Recognition of a utrophin-like protein by a helical minibinder

The surface covered by the binder was largely helical: a strip of aromatic and aliphatic side chains, bordered by acidic residues at one end and by polar and basic ones at the other. It belonged to a utrophin-like protein from Ecdysozoa, possibly a single domain of it. All structures were computed, and changes in binding were judged from those models rather than measured at the bench.

Target sequence: QQVDGPSATTLKYQRQKDERVDVQKKTFAKWINSQLEKVTEAPISDLFTDLQDGQKLLVLLEMLCGEKVKPERGKMRVHYLNNVNKALQILEKNNVKLVNISNNDIVDGSPKLTLGLVWSIILHWQVKDVMKDMVSVDNDNNY

Starting binder, 79 residues: MSEAEYLLEVIKEMRRILRTSRISKKLIDKIKKFAEYLVKIPEELKDFVADDDEDEEYAKQILELAKEILKEIRKKRKQ

Predicted complex (target, then binder):
């Protein structure tokens, strides 16, 4: 074990954090895939890499809110940035709060900011879906 | 209002609706799955909805309500 590396205690703590991030990553990927399956879109396997080009995000948002946006299919960073920016604009139009998250963060695969983006999407649409059904219960009670 | 405060209000409403006699099995399942996400990833709740100590209290209440909802669903399905 090299003297210049982190201590054994630090390495154990970092491993525990990595395991927590891995659970979060898999949980959110599972949610996304349950939505993509509804439109017969191929699933993602790694949240941090498979959202970088913005294309899956645009498919997901079209399914969730109906806004159709043509993705750029190029493989250059500028195409990824443009696609993710389009996704962020759709989210802003739908009143999804995105504090301190930029298209660069997603294209770079930032674990925390990618998780934050996806959690904001899950929160907004999962809550909206449940609330819609809860309003239907109240309306039925009025008859 | 903060994301944590908004989420807390939503969870309170889910609990209220869960107690009605007209709630569908499908809606109960949606509420259950949402609460299970909240309980399984408590550190993620802090990371996503709270960035300071003020929001930490809301996150704590959110977790407690999520646990309560799951308990009420178990009771409902046994009856």

The binder's first helix lay against target V127, M131 and M134, its second ran from target D133 past L123 to W119, and its third met target G116 and W119. Each trial altered the best design so far, the incumbent, and was compared with it.

The first trial, I17→Y/F48→M, left predicted affinity about the same. Tyrosine kept isoleucine's contact with target M134, reached V137 and hydrogen-bonded to D138 and the M134 backbone, but binder R16 lost its salt bridge to target D138, so gains and losses may have cancelled. Methionine covered target G116 and W119 as phenylalanine had. Neither substitution was kept.

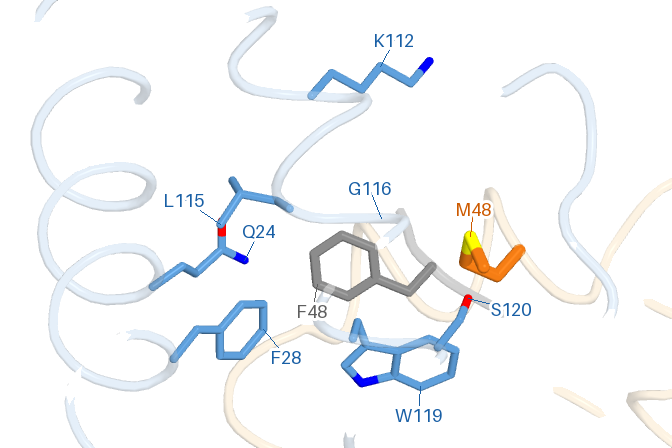
F48→M near target G116 and W119, with the old side chain gray, the new one orange and target residues blue. The close-ups each come from a single predicted structure, whose polar contacts are dashed; only those that persist from model to model count as bonds in the text.

E43→Q was predicted to be tolerated, with no clear benefit. The glutamate had only grazed target R20, so removing its charge probably cost little. Glutamine rested against that arginine, and the starting design remained the incumbent.

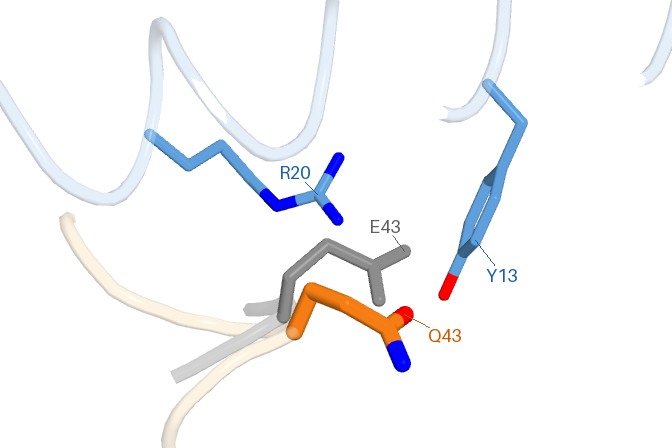
E43→Q beside target Y13 and R20.

With I41→N/E44→L, the modelled interaction became much stronger. Isoleucine 41, in a binder loop, had scarcely reached target Q24 and F28. Asparagine took over the hydrogen bond to Q24 from binder E44 and also met target W119, while leucine 44 settled against target F28 and W119. Nearby, binder E43 gained a salt bridge to target R20, and the backbone of binder K40 bonded to the same arginine. The pair plausibly sorted the chemistry, amide toward amide and hydrocarbon toward aromatic rings, although neither substitution was tested alone. This design became the incumbent.

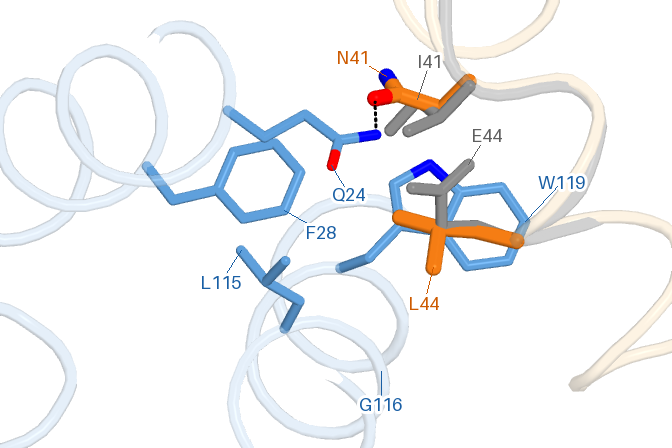
I41→N/E44→L among target Q24, F28 and W119, with the old binder laid onto the new pose.

E13→Q/Y37→W was expected to reduce affinity and was dropped. Glutamine removed a like charge near target D138 but nearly lost touch with M134. Tryptophan traded tyrosine's contacts with target F28 and Q126 for W119, retaining I122. The binder shifted and its N41 lost the bond to target Q24, perhaps because the larger ring was hard to accommodate.

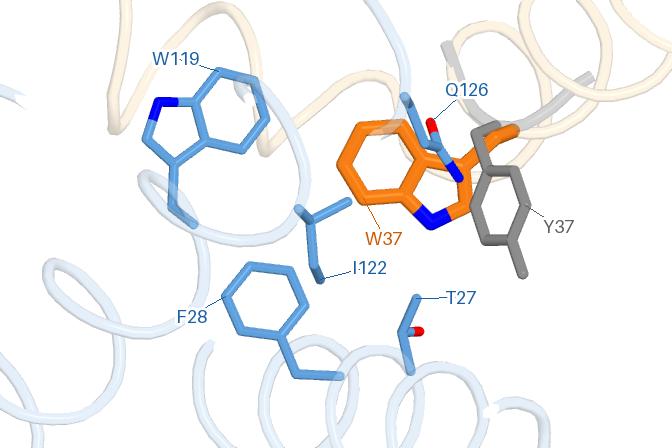
Y37→W near target F28, W119, I122 and Q126, with the old binder laid onto the new pose.

Predicted affinity fell sharply with L38→F/D47→Y, and the incumbent stood. Phenylalanine touched target W119, as leucine had, while tyrosine abandoned aspartate's salt bridge to target K112 and lay against Q24. Either the lost charge pair or the added bulk could have been responsible.

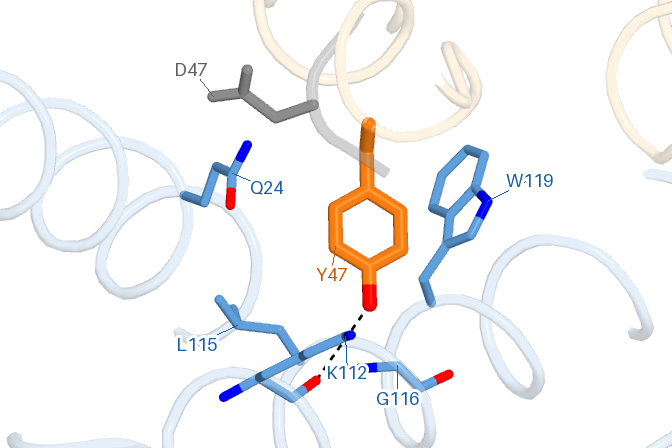
D47→Y near target Q24 and K112, with the old binder laid onto the new pose.

F34→Y/V49→I was predicted to be highly damaging and was discarded. Position 34 still met target L123 and V127, and position 49 still met target W119, so the contacts offered no explanation. A hydroxyl may have been unwelcome among those aliphatic side chains.

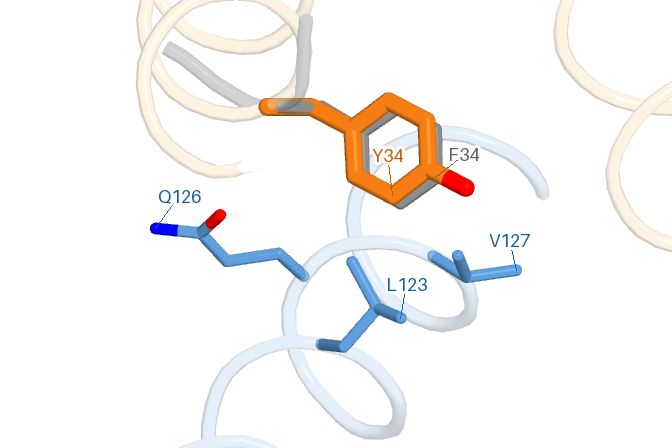
F34→Y against target L123, Q126 and V127.

N41→A/E43→I made the modelled interaction much weaker and was rejected. Alanine stayed near target Q24 and W119, and isoleucine lay along target K17 and R20. However, both old side chains had hydrogen-bonded to Q24, and glutamate had paired with R20. Nonpolar contact apparently could not replace that network.

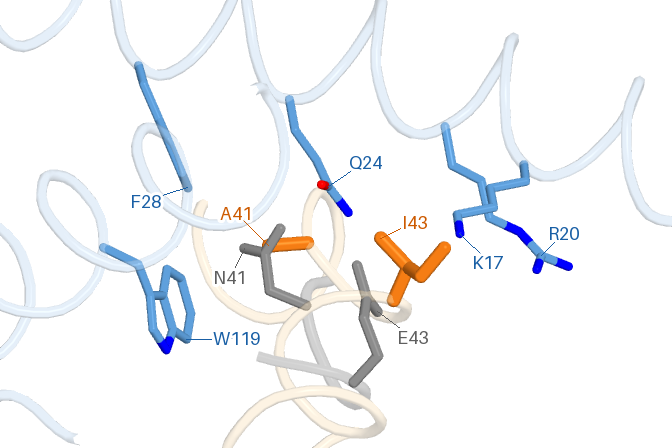
N41→A/E43→I near target K17, R20, Q24 and W119.

F34→G/V49→H brought a large decrease in predicted affinity and was also set aside. Glycine gave up the ring that had covered target L123 and V127, and histidine lost valine's hold on target W119. Binder N41 parted from target Q24 too. Lost hydrophobic burial was a likely cause, and glycine may also have loosened the second helix.

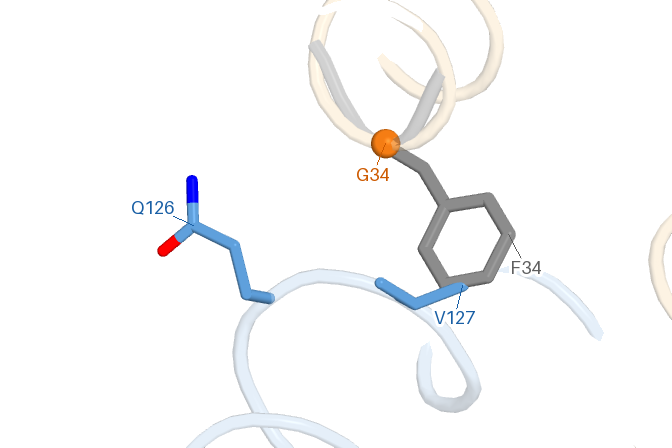
F34→G near target Q126 and V127, with the old binder laid onto the new pose.

K33→N/L44→K was expected to reduce affinity greatly and was not retained. Position 33 only brushed target Q126 with either residue. Lysine 44 kept leucine's contact with target W119 but exchanged F28 for L115. A charge probably suited this hydrophobic patch poorly, consistent with the earlier gain when glutamate left it, though both comparisons involved a second substitution.

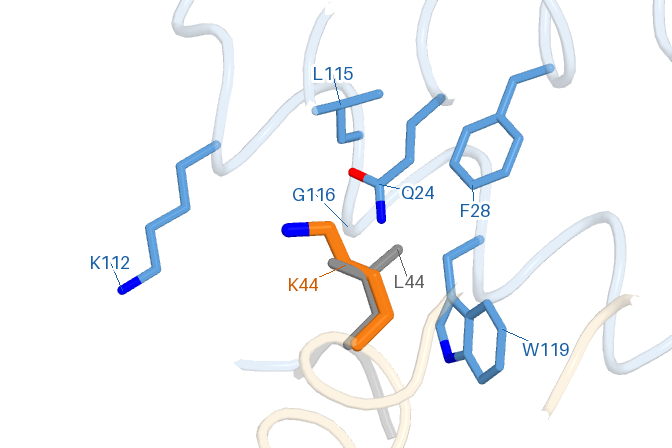
L44→K among target F28, L115 and W119.

E43→R alone weakened the modelled interaction severely, leaving the incumbent in place. The salt bridge to target R20 and the hydrogen bond to Q24 gave way to two positive charges in close proximity, and the binder K40 backbone lost its bond to R20. Repulsion and lost pairing were the likely causes. The earlier tolerance of glutamine had been seen before this salt bridge formed.

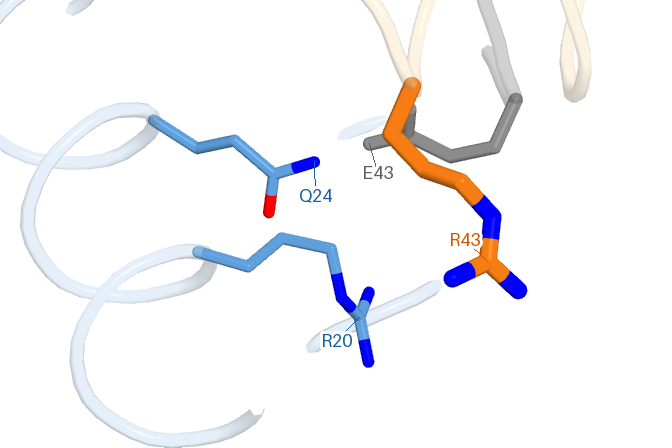
E43→R facing target R20 and Q24.

Y6→Q/E43→R decreased predicted affinity and was dropped. Arginine again faced target R20, and glutamine lost tyrosine's marginal contact with target V127. The penalty was smaller than for E43→R alone. A new salt bridge between binder D51 and target K97 may have compensated, but the contacts did not show how position 6 could bring that about.

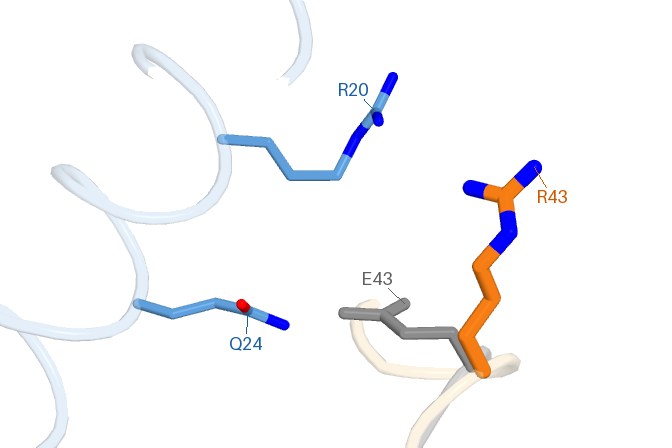
E43→R beside target R20 and Q24.

R22→H made no appreciable difference to predicted affinity and was not adopted. The arginine, in a binder loop, had touched target D140 and bonded to its backbone, whereas histidine found no lasting partner. That peripheral contact seemed dispensable.

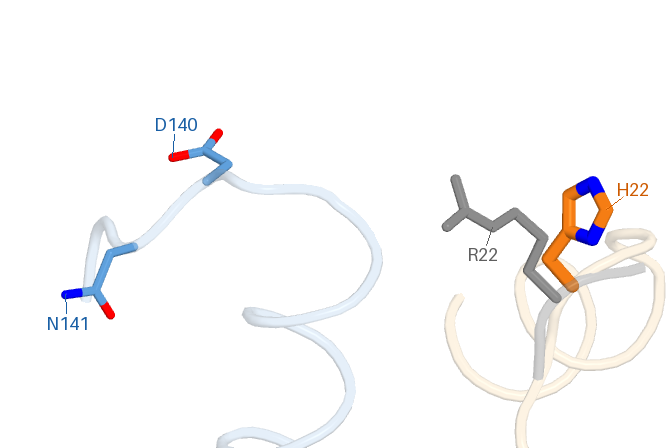
R22→H near target D140 and N141.

For I17→K/K30→H, the modelled interaction was far weaker, and the incumbent stood. Lysine 17 kept contact with target M134, lost V137 and paired with D138, while binder R16 lost its own bridge to that aspartate. Histidine 30 hydrogen-bonded to target D133 but did not reproduce lysine's salt bridges to D129 and D133. Being shorter and mostly neutral, it was probably a poorer match for this acidic patch.

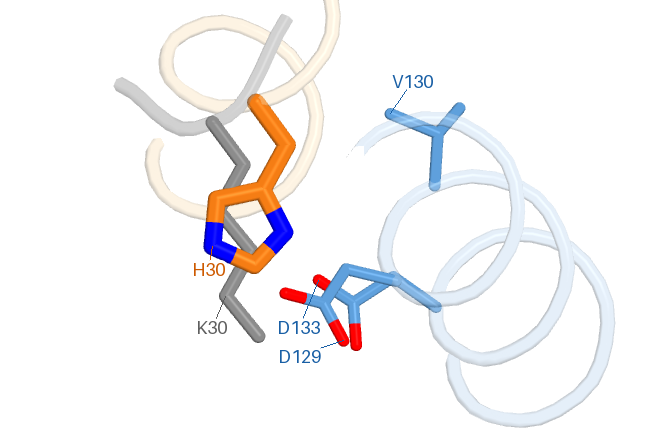
K30→H beside target D129, V130 and D133.

L7→K/M14→I was predicted to be very damaging and was rejected. Lysine lay against target L123, which leucine had only skimmed, and isoleucine retained methionine's contacts with target V130 and M134. Binder V10 and I17 lost target V127 and V137, respectively. A charge beside the hydrophobic strip or a rigid, branched side chain at 14 may have unsettled the first helix.

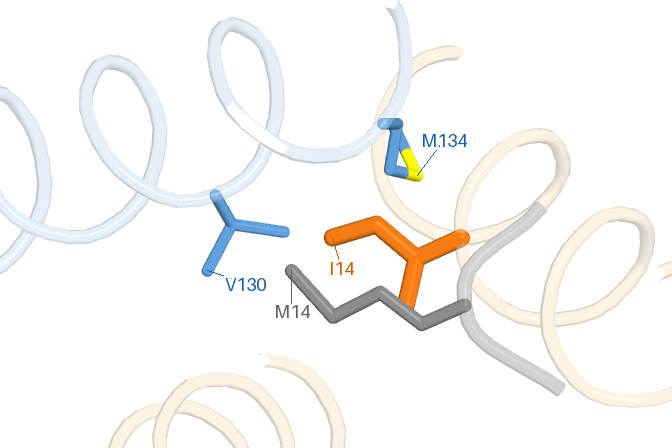
M14→I against target V130 and M134.

S21→K/Y37→V increased predicted affinity and became the incumbent. Position 21, in a loop, had no steady target partner before or after. Valine relinquished tyrosine's contacts with target F28, I122 and Q126 and instead met W119, with a backbone hydrogen bond as well. A smaller residue may have let the helix seat better, in keeping with the tryptophan result, although a contribution from lysine 21 could not be excluded.

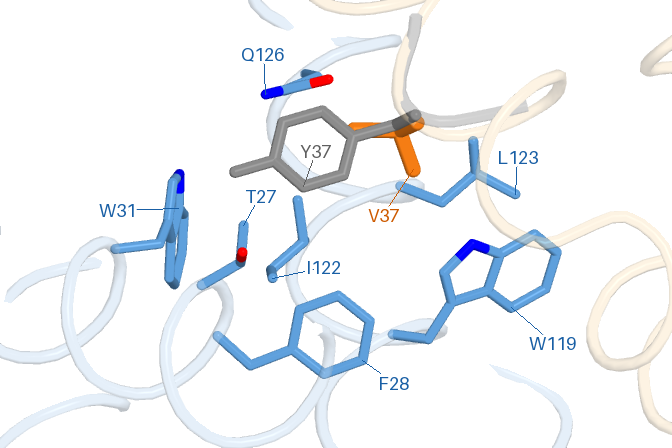
Y37→V among target F28, W119, I122 and Q126.

V37→N was expected to enhance affinity further and was kept. In place of valine's packing and backbone bond with target W119, asparagine hydrogen-bonded to both W119 and Q126. Binder K33 gained a backbone bond to target Q126, and binder F34 came against that glutamine. The amide apparently preserved compactness while satisfying the polar groups around it.

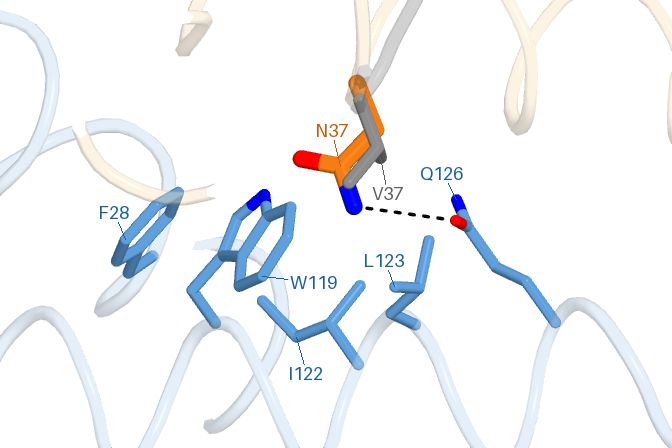
V37→N among target W119, I122, L123 and Q126.

This design was the best overall. It carried S21→K/Y37→N/I41→N/E44→L, and its confidently modelled interaction was predicted to be much stronger than that of the starting binder.

Final binder: MSEAEYLLEVIKEMRRILRTKRISKKLIDKIKKFAENLVKNPELLKDFVADDDEDEEYAKQILELAKEILKEIRKKRKQ

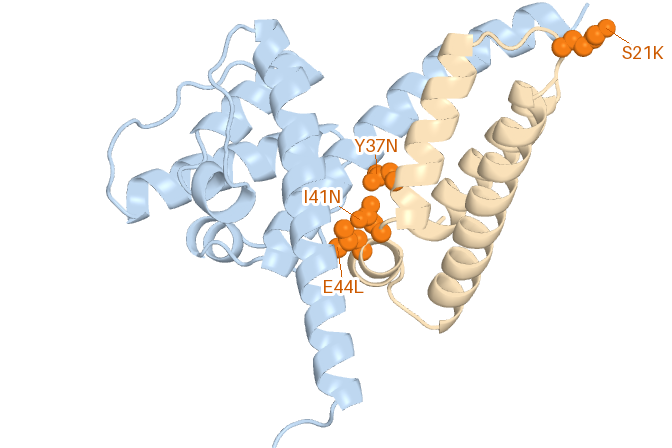
The final complex, with the target pale blue, the binder pale orange and side chains that differ from the start as orange spheres.

The predictions favored a hydrophobic center with closely matched polar edges. Binder V10, M14, I17 and F34 covered the strip from target L123 to V137, while binder L44, L45 and V49 gathered around target W119, with L44 also reaching target F28. Compact amides suited the border: binder N37 toward target W119 and Q126, and binder N41 toward target Q24. The favored charges were complementary, with binder E43 opposite target R20, D47 opposite target K112, and K30 opposite target D129 and D133.

The clearest thing to avoid in the models was a positive charge at binder position 43, facing target R20. Paired substitutions argued, less directly, against large aromatics at binder position 37, charges at 7 or 44, tyrosine or glycine at 34, and loss of the polar side chains at 30, 41 and 47.